# Substitutions in an antibody Fv modelled against XisI

The target was the bacterial protein XisI.

Target sequence: MDRLNEYRQLIRDLIKDHTKVPYKHGDIKFETVFDSESDRYLLMILGRENKRYEHGCLLHVDIINGKIWIQRDGTEEGIATQLVEAGVPKGQIVLGFKSPERRKDTEFAVA

Starting Fv, numbered sequentially along each chain: VH: QITLKESGPTLVKPTQTLTLTCTFSGFSEPFSKIGASWIRQPPGKALEWLALIVIIDRKENNPSLKSRLTVTKDTSKNQVVLTMTNMDPVDTATYYCARIKGTLYLDYWGQGTLVTVSS VL: DIQMTQSPSSLSTSVGDRVTITCRASQGIYDNLAWYQQKPGKAPKLLIYETSKLQSGVASRFSGSGSGTDFTFTISSLQPEDVATYFCQQGDISTITFGQGTKLEIK

This is the structural model for those sequences.
Amino acid sequence: MDRLNEYRQLIRDLIKDHTKVPYKHGDIKFETVFDSESDRYLLMILGRENKRYEHGCLLHVDIINGKIWIQRDGTEEGIATQLVEAGVPKGQIVLGFKSPERRKDTEFAVA
Amino acid sequence: QITLKESGPTLVKPTQTLTLTCTFSGFSEPFSKIGASWIRQPPGKALEWLALIVIIDRKENNPSLKSRLTVTKDTSKNQVVLTMTNMDPVDTATYYCARIKGTLYLDYWGQGTLVTVSS
Amino acid sequence: DIQMTQSPSSLSTSVGDRVTITCRASQGIYDNLAWYQQKPGKAPKLLIYETSKLQSGVASRFSGSGSGTDFTFTISSLQPEDVATYFCQQGDISTITFGQGTKLEIK
Repeated sequence: MDRLNEYRQLIRDLIKDHTKVPYKHGDIKFETVFDSESDRYLLMILGRENKRYEHGCLLHVDIINGKIWIQRDGTEEGIATQLVEAGVPKGQIVLGFKSPERRKDTEFAVA
Repeated sequence: QITLKESGPTLVKPTQTLTLTCTFSGFSEPFSKIGASWIRQPPGKALEWLALIVIIDRKENNPSLKSRLTVTKDTSKNQVVLTMTNMDPVDTATYYCARIKGTLYLDYWGQGTLVTVSS
Repeated sequence: DIQMTQSPSSLSTSVGDRVTITCRASQGIYDNLAWYQQKPGKAPKLLIYETSKLQSGVASRFSGSGSGTDFTFTISSLQPEDVATYFCQQGDISTITFGQGTKLEIK
């Protein structure tokens, strides 16, 4: 069975769920960028807050060598925790935003 | 300590719809983050997984029973509800609800309720 | 779909003996294996999760090991209160599957 397709669908669903609550104040909007061919899943924010233009990545999740890599997580909930709560084994999740040394201090995979 | 209790009818006629309710108490986290599963066990037989519901209202049903099962969560009542349509005598079993921990482990179970399906 | 095969289906042994029960998955499940104890007329009780982690309040004579597809549950010294049926269970993102159970009795 296609475990990777289950991961892809879950990642898309989790990222979409984060768009249901408005980002801060102002005219900030969400844009999802899902590239299933390269397994790159992003949640972008863009727009204006007061007089400042905002453009950034709120969530960046990859699938690399069959594991879920969290490259950026700017959410309060923490997408790694949500993946575990949805049934993804901790050993299938890599906190890519941490150095390899720091990853050893977690229950998640080093690589 | 978290506790779970199944409630609903103990006798159902063939073709009727079964509705079972699992009521949670004694938990400290938001109920929206609590995952639950339904499991049944025919007398003297193995456990059979029925359905689960986890975060973001993510639901899965046992494929062999998929069209007969509906699982929902009522956060206002701290309840998880199972509906199973078109009951048959072969569905006679003890029905359990259980809390999901981590990667789909079942760390707390209700005491179970025996549902008999007969005319 | 993932199938779980337990062995043996029943076992009769003496108090103080070492008990070993095995569980094989039809495909790799990493360390996502749990063991449950069920006494007659009672709900199952979680003993072991993540293959080898002991649930809080569970006696240290119970242990688990294995990885991938082959898993083992051990009772180091059987006690009279350990008479029960034991189930293995896998959980993989979208499904939960139980083994058929092992009935443990004392001679």

All structures and outcomes were computed, and none was tested by experiment.

## Light-chain S94->L

The first design placed leucine at light-chain S94, a CDR-L3 residue that lay against target E6. It came out behind the starting baseline in the prediction. The leucine only grazed target E6 and A86, and light-chain I93 lost target L10, suggesting that this loop accommodated the larger side chain poorly.

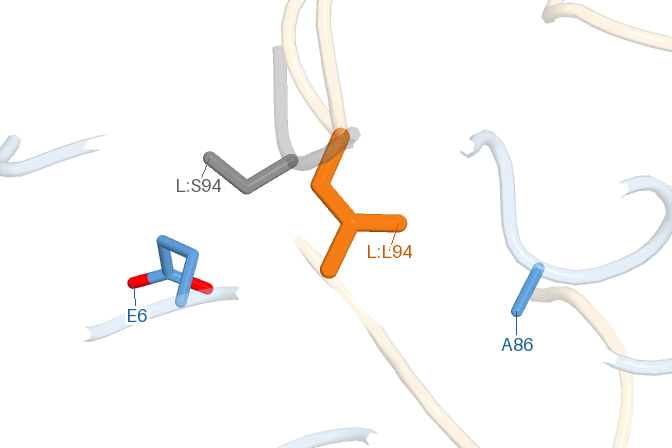
Light-chain S94->L near target E6 and A86, with the old side chain gray, the new one orange and target residues blue. Each close-up shows one of several predicted models, with close polar atoms joined by dashes; the text goes by what most predictions agree on, which may be fewer bonds.

## Heavy-chain I56->L

Heavy-chain I56 in CDR-H2 rested on target D13, L14 and D17. Replacing it with leucine left the prediction about level, and the baseline stood. Leucine reached the same helical patch, so the exact branching seemed unimportant, although light-chain I93 again lost target L10.

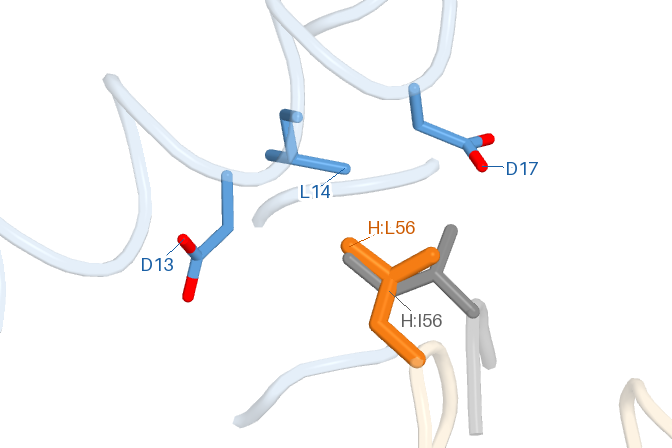
Heavy-chain I56->L beside target D13, L14 and D17.

## Heavy-chain G35->R / light-chain S94->L / light-chain I96->M

Of the residues replaced here, heavy-chain G35 and light-chain I96 had no stable target contact, while light-chain S94 touched target E6. The combination gave a predicted loss. The arginine hydrogen-bonded to the backbone of target E85, but heavy-chain I55 lost its packing there. The leucine only brushed target A86, and the methionine found no partner. No single substitution could be blamed.

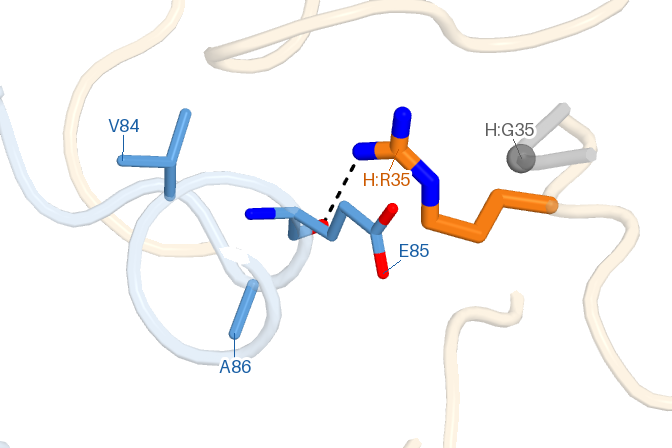
Heavy-chain G35->R near target V84, E85 and A86.

## Heavy-chain I55->V

Heavy-chain I55 in CDR-H2, which covered target Q82, E85 and A86, was shortened to valine. This design fell behind in the prediction. Valine retained E85 and A86 but no longer reached Q82, and probably filled the space against this helix less well.

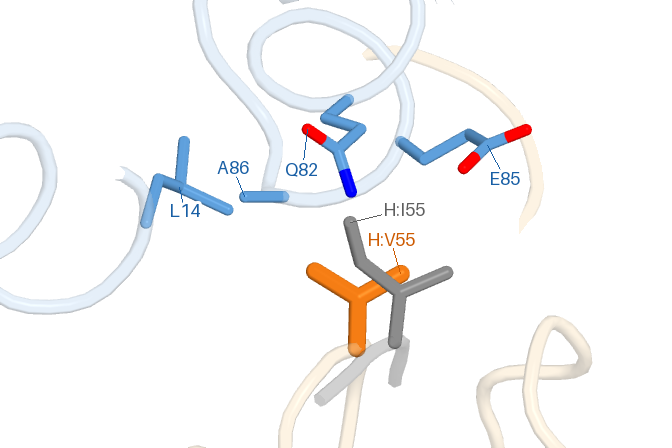
Heavy-chain I55->V among target L14, Q82, E85 and A86.

## Light-chain D92->F

Phenylalanine replaced light-chain D92, the CDR-L3 residue salt-bridged to target R3. The predicted loss was large. The complex could not be modelled with confidence, so lost charge pairing and added bulk remained only possible explanations.

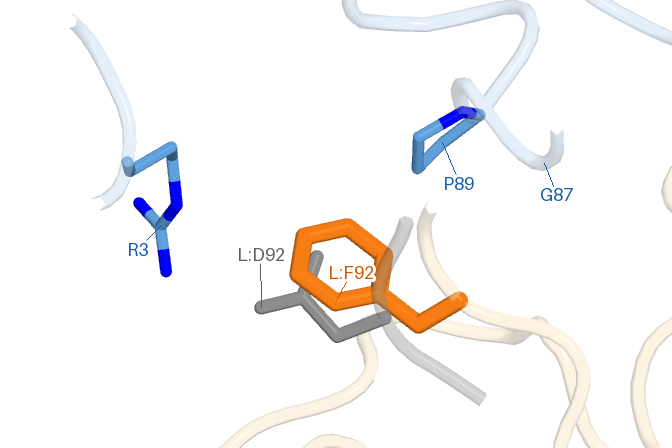
Light-chain D92->F near target R3, G87 and P89.

## Light-chain T95->G

Light-chain T95 in CDR-L3 had no persistent target contact and was changed to glycine. The design came out ahead in the prediction and became the baseline. Glycine made no contact either, while heavy-chain T103 lost target P89 and light-chain Y30 lost target R3. The contacts did not explain the gain, though greater backbone freedom may have helped the loop settle.

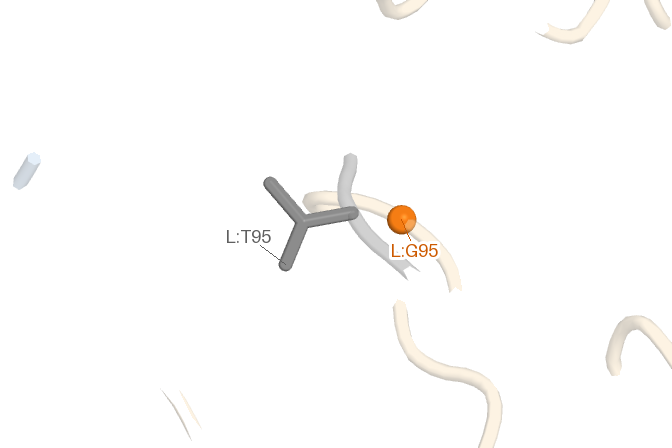
Light-chain T95->G, with no target residue close enough to draw.

## Light-chain I93->R

Arginine was substituted for light-chain I93, which packed against target E6, Y7 and L10 and shared a backbone hydrogen bond with target G87. The design fell far behind in the prediction. No reliable pose emerged, and a long, charged side chain plausibly suited this partly hydrophobic patch poorly.

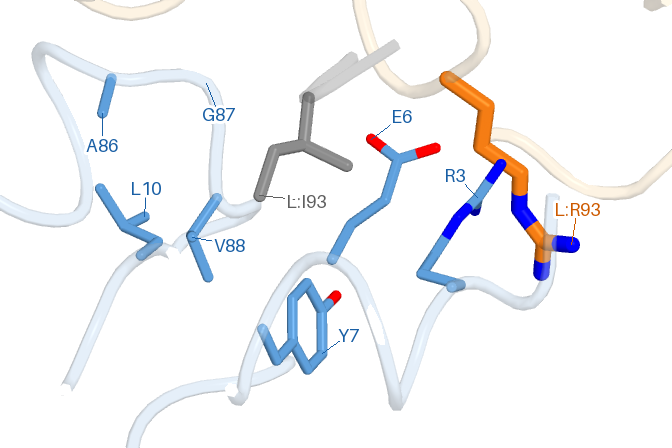
Light-chain I93->R, laid onto the earlier design's pose, near target E6, Y7, L10 and G87.

## Heavy-chain L104->G

Heavy-chain L104 in CDR-H3 lay over target G87 and was reduced to glycine. A predicted loss followed. The position no longer held the target, although light-chain I93 gained packing on G87. A target glycine leaves its backbone accessible, and leucine probably provided useful cover.

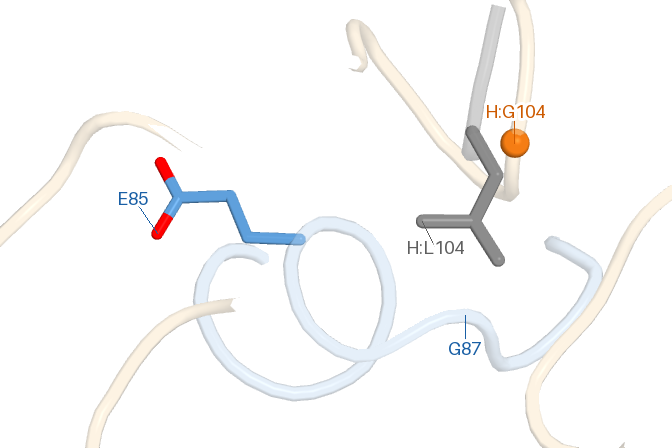
Heavy-chain L104->G beside target E85 and G87.

## Heavy-chain R58->W / heavy-chain T103->M / light-chain D92->F

This design replaced heavy-chain R58 and light-chain D92, salt-bridged to target E6 and R3 respectively, and heavy-chain T103, which touched target G87. It produced a large predicted loss. Tryptophan met target Q9 and L10, methionine met P89 and K90 with a backbone hydrogen bond to V84, and phenylalanine met R3, Y7 and P89. The added packing apparently could not offset losing the salt bridges and the backbone bond between light-chain I93 and target G87.

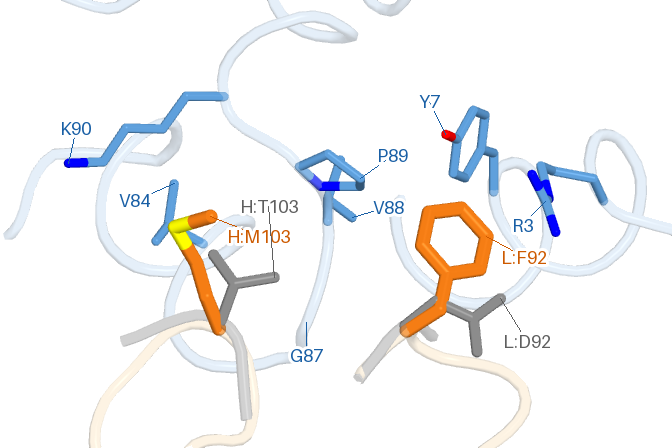
Heavy-chain T103->M / light-chain D92->F near target R3, Y7, V84, P89 and K90.

## Heavy-chain G35->M

Heavy-chain G35 in CDR-H1, which lacked a stable target contact, became methionine. The result was a predicted gain and a new baseline. Methionine packed against target E85, perhaps filling space that glycine left empty. Elsewhere, light-chain Q27 gained a hydrogen bond to target R3, while heavy-chain I55 and T103 lost target Q82 and G87 respectively.

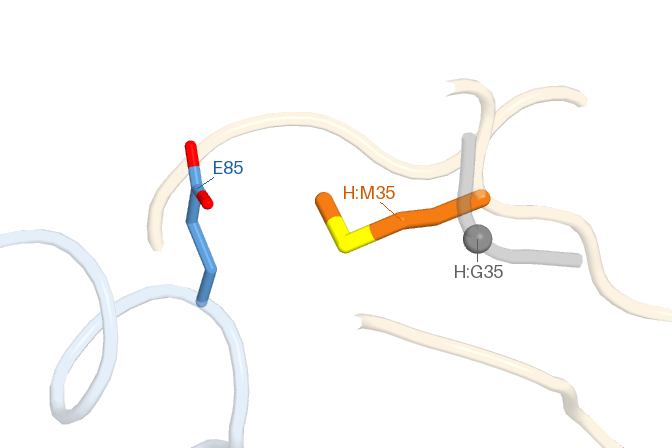
Heavy-chain G35->M beside target E85.

## Heavy-chain K33->L / heavy-chain T103->S / light-chain Q27->P

Before these substitutions, heavy-chain K33 paired with target E77, heavy-chain T103 skimmed target V84 and K90, and light-chain Q27 hydrogen-bonded to target R3. The design came out far behind in the prediction. Neither leucine nor proline engaged the target, and serine remained marginal. The lost polar interactions may have contributed, but their effects were not separated.

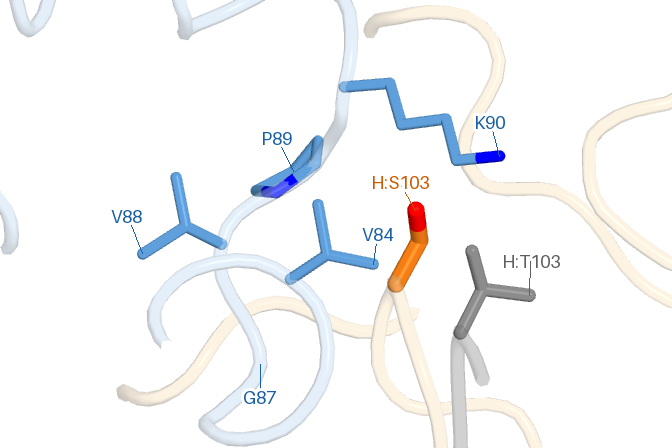
Heavy-chain T103->S near target V84, G87 and K90.

## Heavy-chain E60->V

Valine replaced heavy-chain E60 in CDR-H2, which initially lay near the like-charged target E6 but had no steady contact in this baseline. The prediction was essentially unchanged, and the baseline was kept. Valine also made no contact. The salt bridge between light-chain D92 and target R3 disappeared without evident cost.

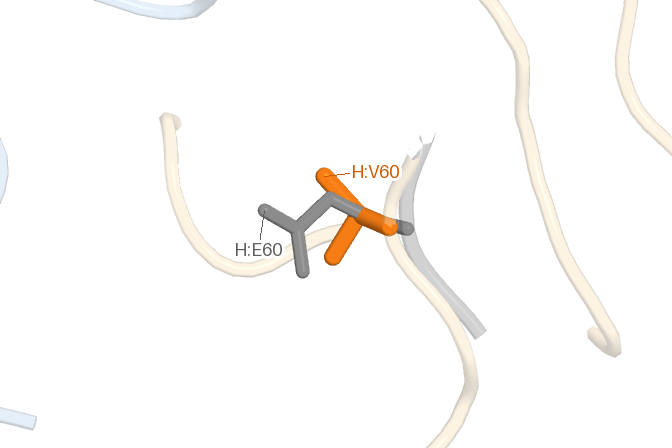
Heavy-chain E60->V, with no target residue near enough to show.

## Heavy-chain M35->N / heavy-chain E60->V / light-chain S94->L

In the baseline, heavy-chain M35 rested on target E85, heavy-chain E60 had no partner, and light-chain S94 hydrogen-bonded to target E6. Replacing them together gave a predicted gain, and all three substitutions were carried forward.

The leucine now lay against target M1, R3 and E6, while asparagine only grazed E85 and valine stayed clear. Heavy-chain R58 regained its salt bridge to target E6, heavy-chain T103 returned to target G87, and light-chain I93 reached target R3. Leucine had featured in losing designs before light-chain T95->G, so that glycine or the accompanying substitutions may have let it fit. Its own contribution was not isolated.

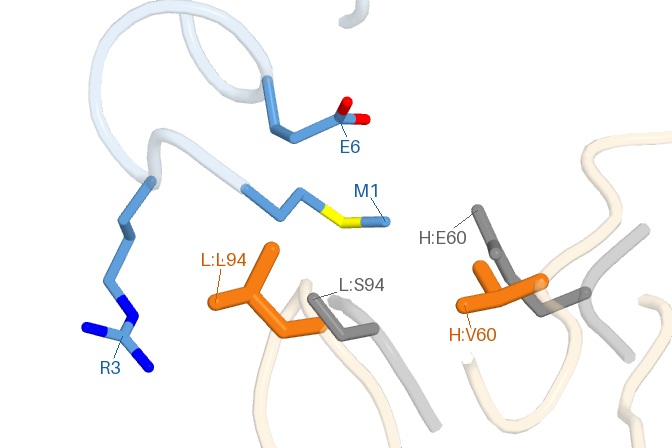
Light-chain S94->L / heavy-chain E60->V, shown with target M1, R3 and E6.

## Heavy-chain E29->L

Heavy-chain E29 in CDR-H1, which had no lasting target contact, was exchanged for leucine. The design drew level in the prediction and was not adopted. Leucine was equally unengaged, consistent with a position outside the interface.

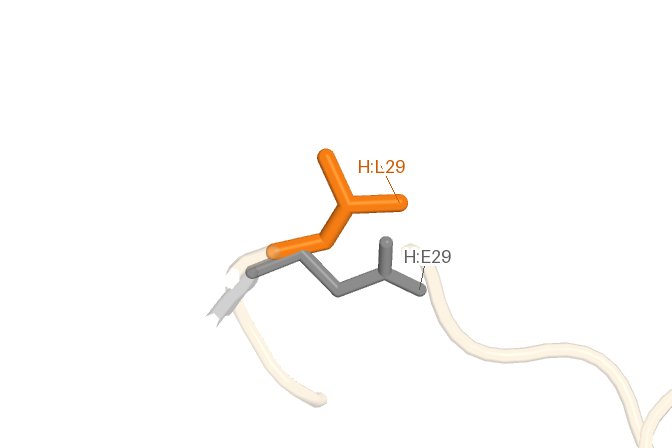
Heavy-chain E29->L, with no target residue within drawing range.

## Light-chain D92->Y

Light-chain D92, paired with target R3 in the baseline, was changed to tyrosine. This brought a large predicted loss. As with phenylalanine alone, the Fv could not be placed confidently, suggesting that an aromatic ring was a poor replacement for the small acid.

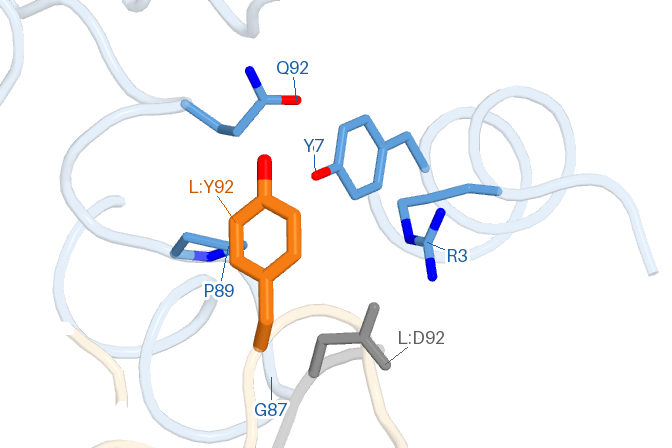
Light-chain D92->Y, laid onto the earlier design's pose, near target R3, Y7 and P89.

## Heavy-chain I55->H / heavy-chain G102->N / light-chain I93->T

Heavy-chain I55 packed against target E85 and A86, and heavy-chain G102 brushed target V84 and E85. Light-chain I93 contacted target R3, E6, Y7, L10 and the G87 backbone. Their joint replacement came out far behind in the prediction. No dependable structure resulted. Making both isoleucine positions more polar was a plausible cause, though the asparagine may also have mattered.

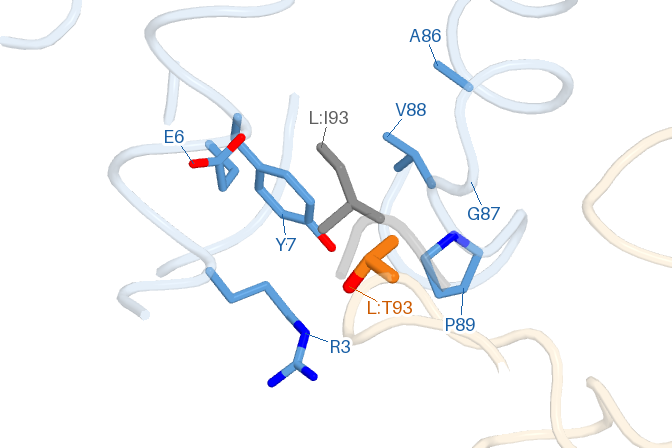
Light-chain I93->T, laid onto the earlier design's pose, near target R3, E6, Y7 and G87.

## Heavy-chain I55->L

Leucine took the place of heavy-chain I55 over target E85 and A86. The prediction showed neither gain nor loss, leaving the baseline in place. Leucine met target Q82 and E85, and heavy-chain N35 gained a hydrogen bond to E85, but heavy-chain I56 lost target D13 and L14. These changes may have cancelled out.

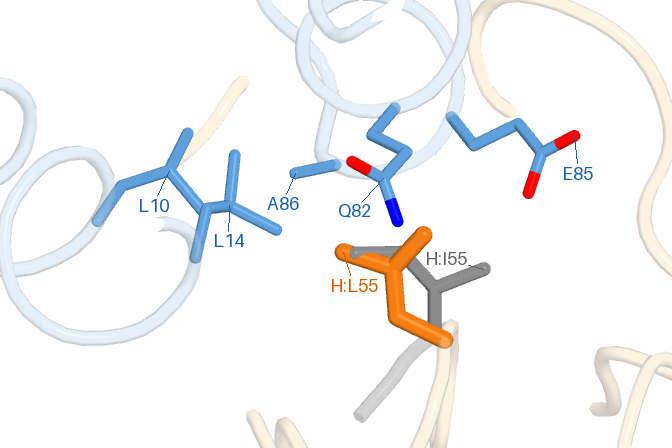
Heavy-chain I55->L among target L14, Q82, E85 and A86.

## Heavy-chain K33->N / light-chain Y30->F / light-chain D92->G

Heavy-chain K33 had no stable contact by this stage. Light-chain Y30 lay on target P89, G91 and Q92, hydrogen-bonding to Q92, and light-chain D92 paired with target R3. Replacing them gave a predicted loss. Asparagine stayed unengaged, phenylalanine kept the packing without the hydrogen bond, and glycine gave up the salt bridge and only skimmed target G87. Either lost polar interaction could have contributed.

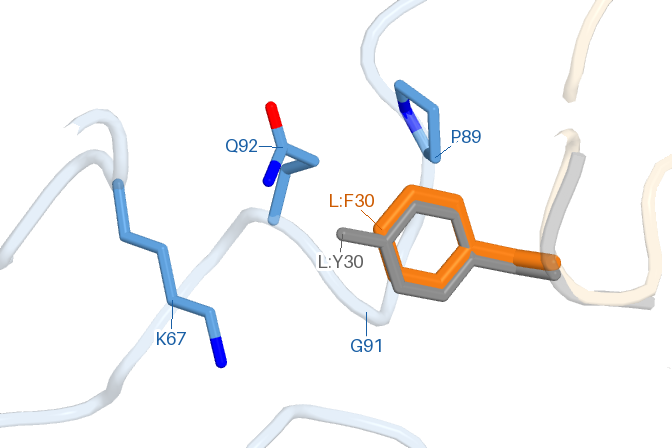
Light-chain Y30->F near target K67, P89, G91 and Q92.

## The final design and what XisI favored

The best design carried heavy-chain G35->N / E60->V and light-chain S94->L / T95->G. It came out far ahead of the start in the prediction, with a confidently modelled interface.

Final sequences: VH: QITLKESGPTLVKPTQTLTLTCTFSGFSEPFSKINASWIRQPPGKALEWLALIVIIDRKVNNPSLKSRLTVTKDTSKNQVVLTMTNMDPVDTATYYCARIKGTLYLDYWGQGTLVTVSS VL: DIQMTQSPSSLSTSVGDRVTITCRASQGIYDNLAWYQQKPGKAPKLLIYETSKLQSGVASRFSGSGSGTDFTFTISSLQPEDVATYFCQQGDILGITFGQGTKLEIK

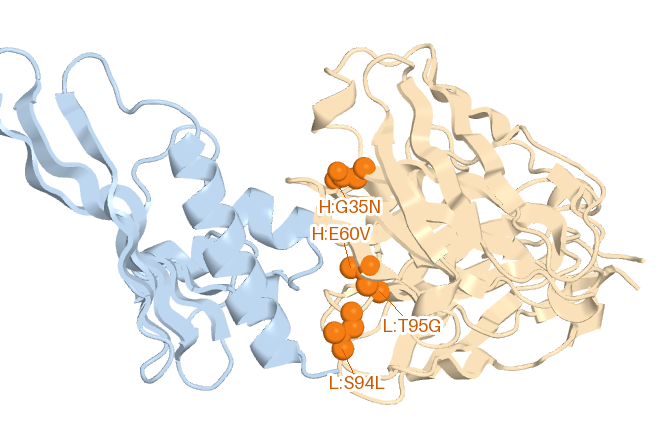
The final complex, with the target pale blue, the binder pale orange and side chains that differ from the start as orange spheres.

The predictions favored a CDR-L3 fitted against the target's N-terminal helix. This meant a small acid at light-chain 92 facing target R3, and isoleucine at light-chain 93 against target R3, E6, Y7 and L10, with its backbone bonded to target G87. Glycine was preferred at light-chain 95, whereas leucine at light-chain 94 featured in a gain only with that glycine and the heavy-chain changes. Nearby, light-chain Y30 supplied a ring and a hydrogen bond at target P89, G91 and Q92, and light-chain E50 and K53 paired with target K90 and E107, although these last pairs were never varied.

On the heavy chain, the predictions favored isoleucine or leucine at 55 and 56 against the target helices, and leucine at 104 over target G87. The best design also kept heavy-chain R58 opposite target E6. At heavy-chain 35, beside target E85, methionine helped alone and asparagine was part of the best combination. The clearest things to avoid were aromatic residues at light-chain 92, arginine at light-chain 93, smaller side chains at heavy-chain 55 or 104, and the removal of several polar interactions at once.